# Minibinder mutations against an Hsp90 ATPase activator homologue

The target was the Activator of Hsp90 ATPase homologue 1/2-like C-terminal domain-containing protein from an Acidimicrobiia bacterium.

Target sequence: MDEYGNVSWKEDRATVHFERWIDAAIDAVWEAISTDDGLEKWLAPAKVNLVPNGEVNVDFGEEGLAGGAIIELVPGQVLEYNWGFPGEPDSILRIELEAHSGGGTTLRLDHSLVPADQAVGYGAGWHAHIDQLVEVVTGRDVSDWYERFSELLPHYKGAA

Starting minibinder: PSELLRELLDAIDRGASREEIEELMDRMADAGVELSDEEIADIKRRLADYAKRREVLYQRLVVKLYQLFGIR

Modelled complex:
């Protein structure tokens, strides 16, 4: 069964939220979300300056750079940064990791201040990318983002 | 299929701009065109080829497709 995220709306903004248990060590999940090589495997080519007041930039090629300034960094646990992208107002991406007492890692992802008309797309889009993240860190074949996004979109459209 | 649907499919296959494709979708919606699940799936397949590594473009177009013609 798919572990769907929640989308909540407040006027013209929304928050997309995911919580996932991942059968991988927290250090492996942290590397996947916080390094150039890690992000490239499940999201897109990226440049990460992982320091206070650093930046995360995710390169969608011709479409432009996503990301921005780091807002909060707790090494191994919390990475929060601005999510800018051409044609959209600024939003905020926060990822929190917690080592599970029974093994593995709980990942919480929050994308807040998302424009309301983008929330369904970001919901399905992050779901598909998080599936890829899980596959990367657990050593499985990585699914096709386009195929997964298309499969997932009806759920997020119907939840809206 | 309606003439507007054929125009949309042709525009996608020709690699028309995002704006032209969206305008055709708007014209179809304004004309009251309804799409079957099979027609939506066909449009999605063509959009996937059209978008090719332009993830944000694909996302925006498929969301618009569902907004205008999607799940009933």
């Amino acid at each position: 069964m798919d572990e769907y995220g929640n989308v909540s709306w407040k006027e013209d903004r929304a928050t997309v939220h995911f919580e996932r248990w991942i059968d991988a060590a927290i250090d492996a999940v942290w590397e996947a979300i916080s390094t150039d090589d890690g992000l490239e495997k499940w999201l897109a080519p990226a440049k990460v300056n992982l320091v206070p007041n650093g930046e995360v930039n995710v390169d969608f090629g011709e479409e432009g750079l996503a990301g921005g300034a780091i807002i909060e960094l707790v090494p191994g646990q919390v990475l929060e940064y601005n999510w800018g992208f051409p044609g959209e107002p600024d939003s905020i991406l926060r990822i929190e990791l917690e080592a599970h007492s029974g093994g593995g890692t709980t990942l919480r992802l929050d994308h807040s201040l998302v424009p309301a008309d983008q929330a369904v797309g970001y919901g399905a889009g992050w779901h598909a990318h998080i599936d890829q993240l899980v596959e990367v860190v657990t050593g499985r074949d990585v699914s096709d983002w386009y195929e997964r996004f298309s499969e997932l979109l009806p759920h997020y459209k119907g939840a809206a | 299929p309606s003439e507007l649907l054929r125009e949309l499919l042709d525009a996608i296959d020709r690699g028309a701009s995002r704006e032209e494709i969206e305008e055709l979708m708007d014209r179809m919606a304004d004309a009251g065109v309804e799409l079957s699940d099979e027609e939506i799936a066909d449009i999605k397949r063509r959009l996937a080829d059209y978008a090719k590594r332009r993830e944000v473009l694909y996302q925006r177009l498929v969301v618009k497709l569902y907004q205008l013609f999607g799940i009933r």

All structures and effects on binding described here were computed, not measured.

## Variant 1

Val62→Phe/Tyr66→Phe was predicted to destabilize the complex greatly. In binder helix 4, Val62 had rested against target Phe149 and Leu153, and Tyr66 against Leu153 and Pro154. The variant could not be placed reliably, leaving the effects of added bulk and the missing hydroxyl unresolved.

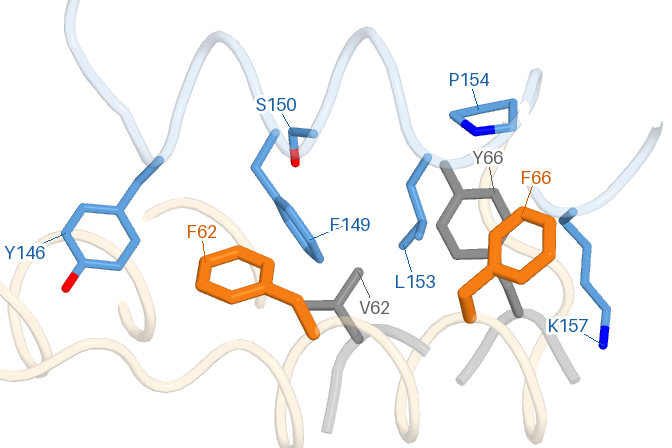
Val62→Phe and Tyr66→Phe, with old side chains gray, new ones orange, and target residues including Phe149, Leu153 and Pro154 blue. The close-ups each come from a single predicted structure, whose polar contacts are dashed; the discussion ignores those that don't recur across predictions.

## Variant 2

Glu55→Pro/Val62→Ser gave a large predicted gain and became the working design. At the start of helix 4, Pro55 gave up hydrogen bonds to target Glu63, His129 and Tyr146, kept contact with Trp145 and reached Phe60. Its rigid, nonpolar ring may have suited both the helix start and these aromatic neighbours, although it was not tested alone. Ser62 only grazed target Phe149 and Leu153.

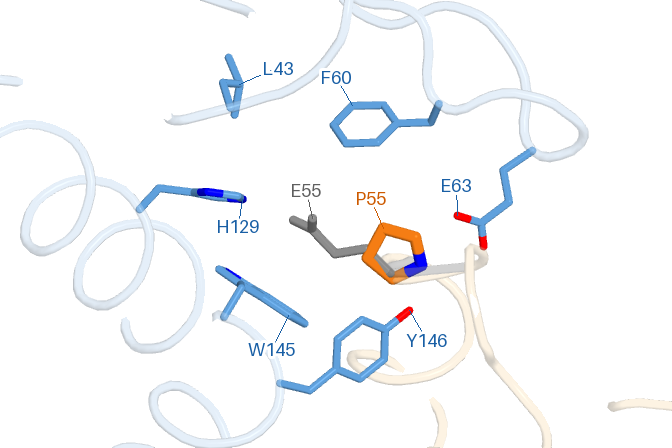
Glu55→Pro beside target Phe60, His129 and Trp145.

## Variant 3

Val56→Ala/Ile71→Val sharply reduced predicted binding, and no dependable pose emerged. Both mutations shortened contacting side chains: Val56 in helix 4 had met target Glu63 and Phe85, and Ile71 in the terminal loop had met target Lys157. Lost packing was a plausible cause.

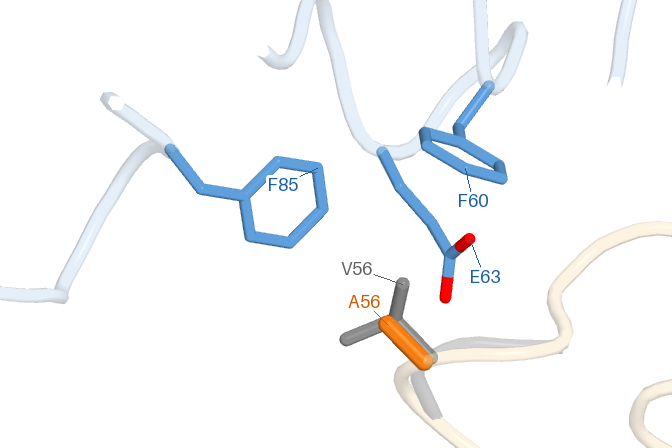
Val56→Ala with target Phe60, Glu63 and Phe85.

## Variant 4

Ala51→Leu/Arg53→His/Ser62→Pro was predicted to be strongly deleterious. Ala51 in helix 3 and Arg53 in the following loop had made backbone hydrogen bonds to target Tyr146. Proline may have distorted the middle of helix 4, but the pose was too uncertain to tell.

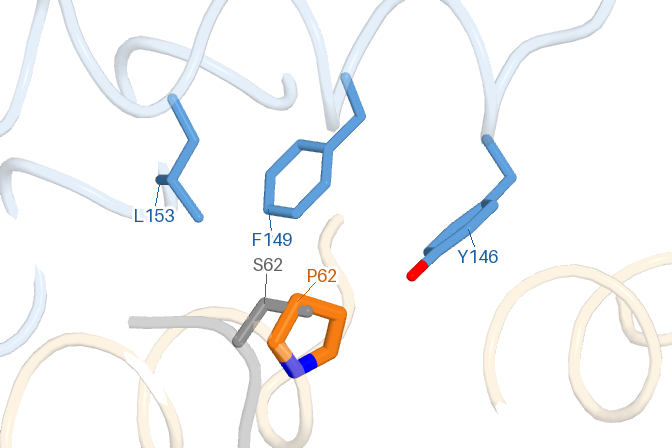
Ser62→Pro near target Tyr146, Phe149 and Leu153.

## Variant 5

Ala48→Ile/Gln59→His/Ile71→Trp was expected to be a much weaker binder. Ala48 in helix 3 had brushed target Tyr146, Gln59 in helix 4 had contacted target Gly121 and Phe149, and Ile71 had lain against target Lys157. All replacements were bulkier, but without a credible pose the cause remained unclear.

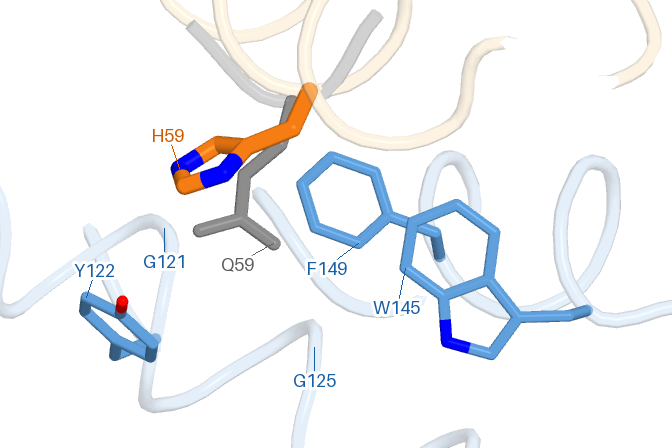
Gln59→His among target Gly121, Trp145 and Phe149.

## Variant 6

Val56→Phe/Ser62→Met was predicted to stabilize the complex and was carried forward. Phe56 kept valine's contacts and added target Phe60 and Tyr122, while Met62 settled against target Phe149 and Ser150. The ring probably filled the aromatic pocket more completely, though methionine's longer, flexible side chain could also have contributed.

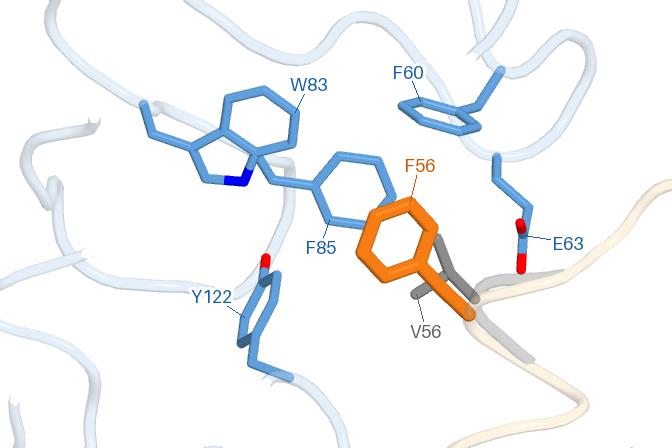
Val56→Phe amid target Phe60, Phe85 and Tyr122.

## Variant 7

Leu9→Phe/Pro55→Lys/Phe56→Met produced a large predicted loss. Position 9 in helix 1 had no persistent target contact before or after. Lys55 lay against target His129, Trp145 and Tyr146, but neither it nor Met56 retained target Phe60. Exchanging two rings for flexible chains may have loosened this patch.

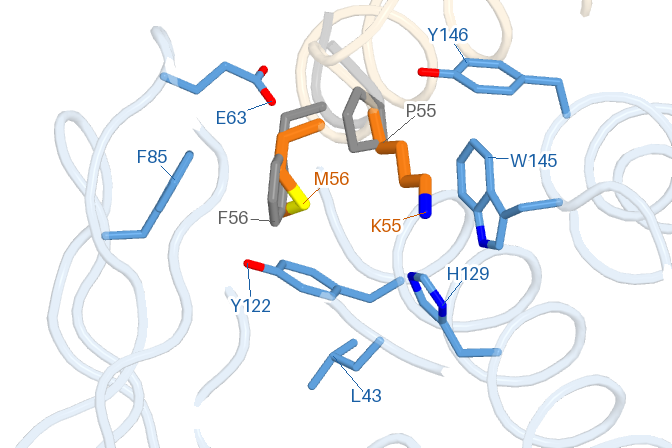
Pro55→Lys and Phe56→Met with target Phe85, Tyr122, His129 and Trp145.

## Variant 8

With Arg53→Lys/Phe56→Leu/Ile71→Leu, predicted binding was greatly reduced. Lys53 preserved the backbone bond to target Tyr146, but Leu56 no longer reached target Tyr122, and Leu71 lost a faint contact with target Lys157. Binder Lys44 also lost its hydrogen bond to target Ser150. Poorer pocket filling by leucine was one possible explanation.

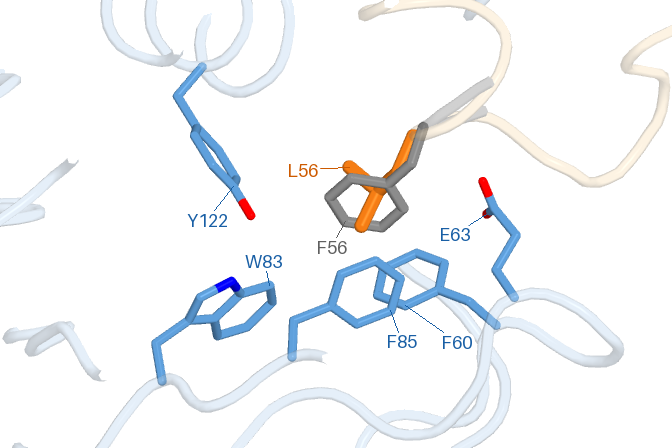
Phe56→Leu beside target Phe60, Phe85 and Tyr122.

## Variant 9

Phe56→Gln/Tyr58→Asp/Val63→Ala, all in helix 4, was predicted to destabilize the complex severely and gave no reliable pose. Val63 had made only light contacts, whereas Phe56 had occupied the pocket and Tyr58 had covered target Trp145, Tyr146 and Phe149. Polar replacements probably matched these aromatic surfaces poorly.

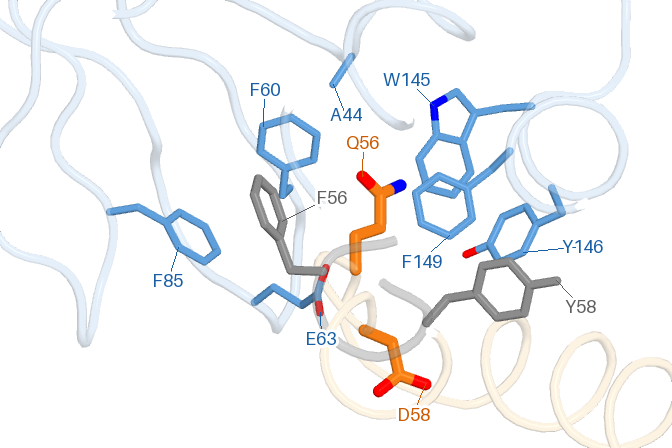
Phe56→Gln and Tyr58→Asp overlaid on the earlier design's pose, with target Phe60, Phe85, Trp145 and Phe149.

## Variant 10

For Phe56→Trp/Tyr66→Asp, the predicted loss was large. Trp56 hydrogen-bonded to target Tyr122 instead of packing against it. Asp66 formed a salt bridge with target Lys157 but gave up Ser150, Leu153 and Pro154, and binder Arg54 lost packing against target Glu62 and Glu63. The new polar bonds apparently did not offset the lost contacts.

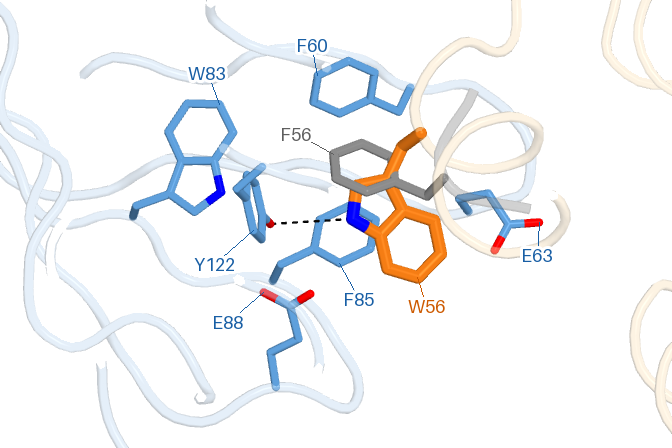
Phe56→Trp with target Phe60, Phe85 and Tyr122.

## Variant 11

Glu39→Asp/Lys44→Ala/Gln59→Arg was predicted to be beneficial and became the working design. Gln59 had touched target Trp145 and Phe149. Arg59 instead formed a salt bridge with target Glu88, hydrogen-bonded to Gln118 and lay along Gly121, Tyr122 and Phe149. In helix 3, position 39 stayed off the interface and Ala44 dropped the bond to target Ser150. Arginine's reach and charge were thus the likeliest source of the gain, though not isolated.

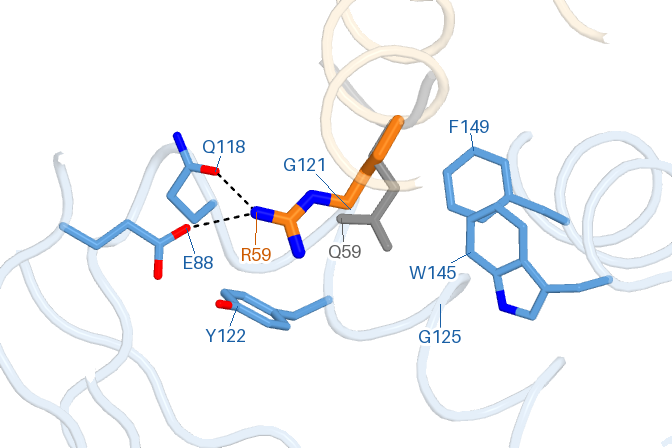
Gln59→Arg with target Glu88, Gln118, Tyr122 and Phe149.

## Variant 12

Asp49→Val/Lys52→Arg/Arg54→Lys was expected to be a weaker binder. Position 49 in helix 3 still had no lasting target contact. In the loop, Arg52 gained a salt bridge with target Asp144, while Lys54 kept the bridge to target Glu62 but lost packing there. These contacts did not clearly explain the result.

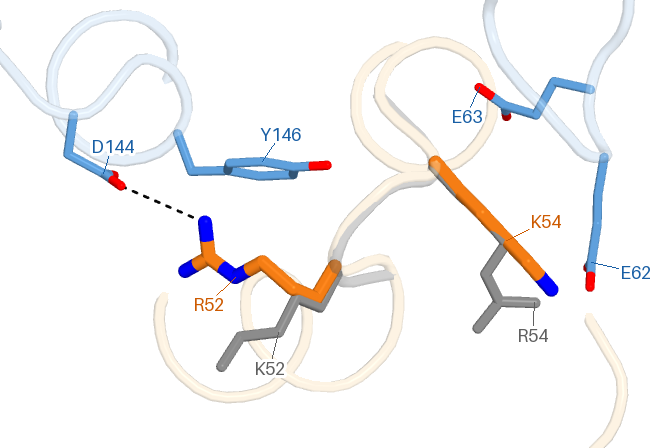
Lys52→Arg and Arg54→Lys near target Glu62, Glu63, Asp144 and Tyr146.

## Variant 13

Ala51→Leu/Phe56→Trp reduced predicted binding. Leu51 kept its backbone bond to target Tyr146, and Trp56 added target Ala66, Trp83 and Glu88 to phenylalanine's contacts. Wider contact therefore did not ensure a gain. Tryptophan may have been too bulky, but neither variant containing it tested it alone.

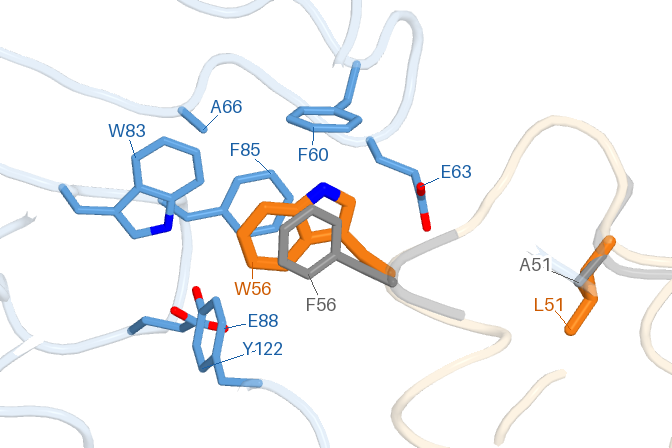
Ala51→Leu and Phe56→Trp, with target Phe60, Trp83, Phe85 and Tyr122.

## Variant 14

Pro55→Phe/Arg59→Gln was predicted to be highly deleterious. Gln59 lacked arginine's bonds to target Glu88 and Gln118. Phe55 still met target Phe60 and Trp145, but binder Ala51 and Arg54 lost their backbone bonds to target Tyr146, suggesting that the loop had shifted.

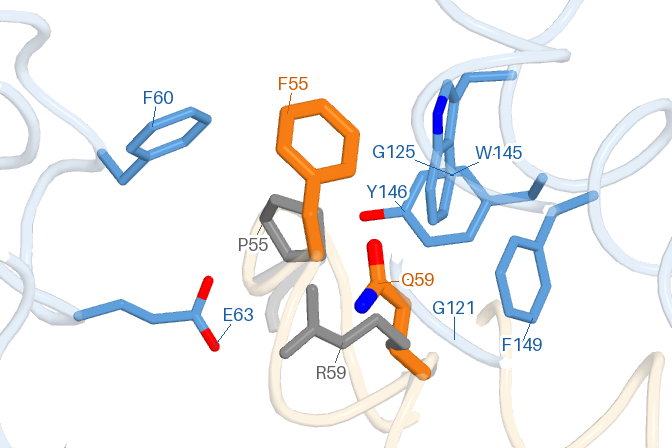
Pro55→Phe and Arg59→Gln beside target Phe60, Trp145, Tyr146 and Phe149.

## Variant 15

Arg54→Tyr/Arg59→Lys brought a predicted loss. Tyr54 replaced the salt bridge to target Glu62 with a hydrogen bond. Lys59 retained target Gly121 and Phe149 but not Glu88, Gln118 or Tyr122, suggesting that positive charge alone could not substitute for arginine's longer, branched side chain.

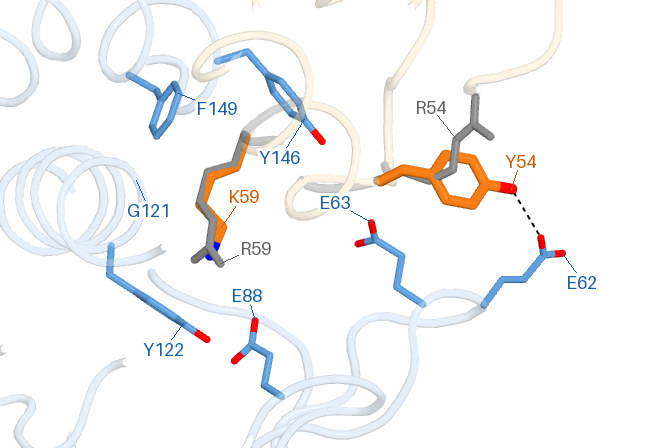
Arg54→Tyr and Arg59→Lys with target Glu62, Glu88, Gly121 and Phe149.

## Variant 16

Ala51→Ile/Leu57→Asp was predicted to destabilize the complex substantially. Ile51 lost the backbone bond to target Tyr146. Asp57, early in helix 4, kept its backbone bond to target Glu63 but placed a negative charge near that glutamate, probably causing repulsion.

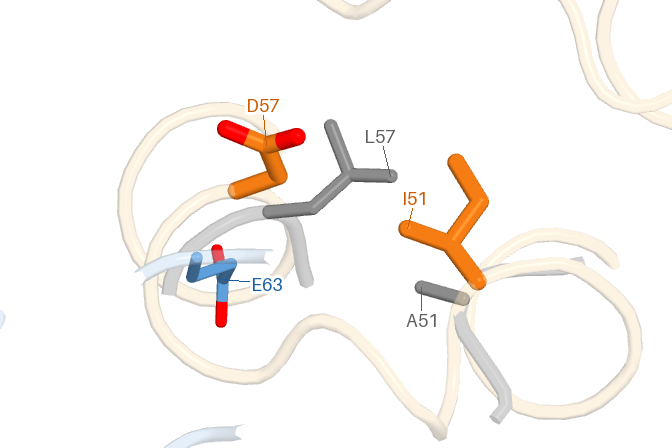
Ala51→Ile and Leu57→Asp, with target Glu63.

## Final design and target preferences

Variant 11 was the best design and was expected to be a much stronger binder than the starting sequence. It carried Glu39→Asp/Lys44→Ala/Glu55→Pro/Val56→Phe/Gln59→Arg/Val62→Met.

Final sequence: PSELLRELLDAIDRGASREEIEELMDRMADAGVELSDEDIADIARRLADYAKRRPFLYRRLMVKLYQLFGIR

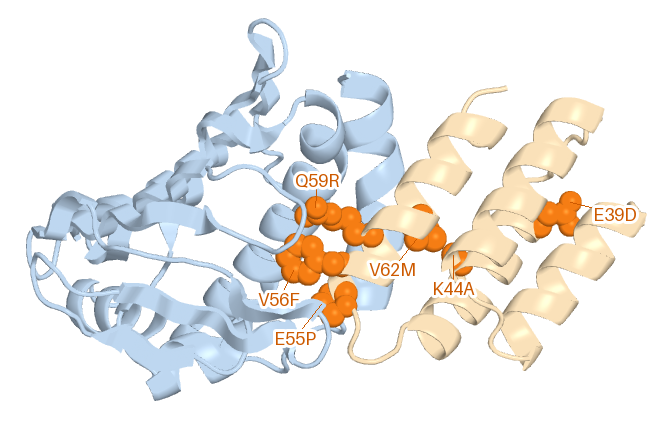
The final complex, with the target pale blue, the binder pale orange and side chains differing from the start as orange spheres.

The predictions favored an interface carried by binder helix 4 and the preceding loop, although every preference was inferred from combined mutations. Against the target's aromatic surfaces, they favored proline at binder position 55, phenylalanine at 56, tyrosine at 58 and a flexible, nonpolar methionine at 62, with Tyr66 covering target Leu153 and Pro154. Arginines at 54 and 59 complemented target Glu62 and Glu88, while the binder backbone bonded to target Glu63 and Tyr146.

The predictions disfavored variants with acidic residues at binder positions 57, 58 or 66, bulkier residues in place of Ala51, or proline in the middle of helix 4. Even conservative replacements of Phe56 or Arg59 accompanied predicted losses.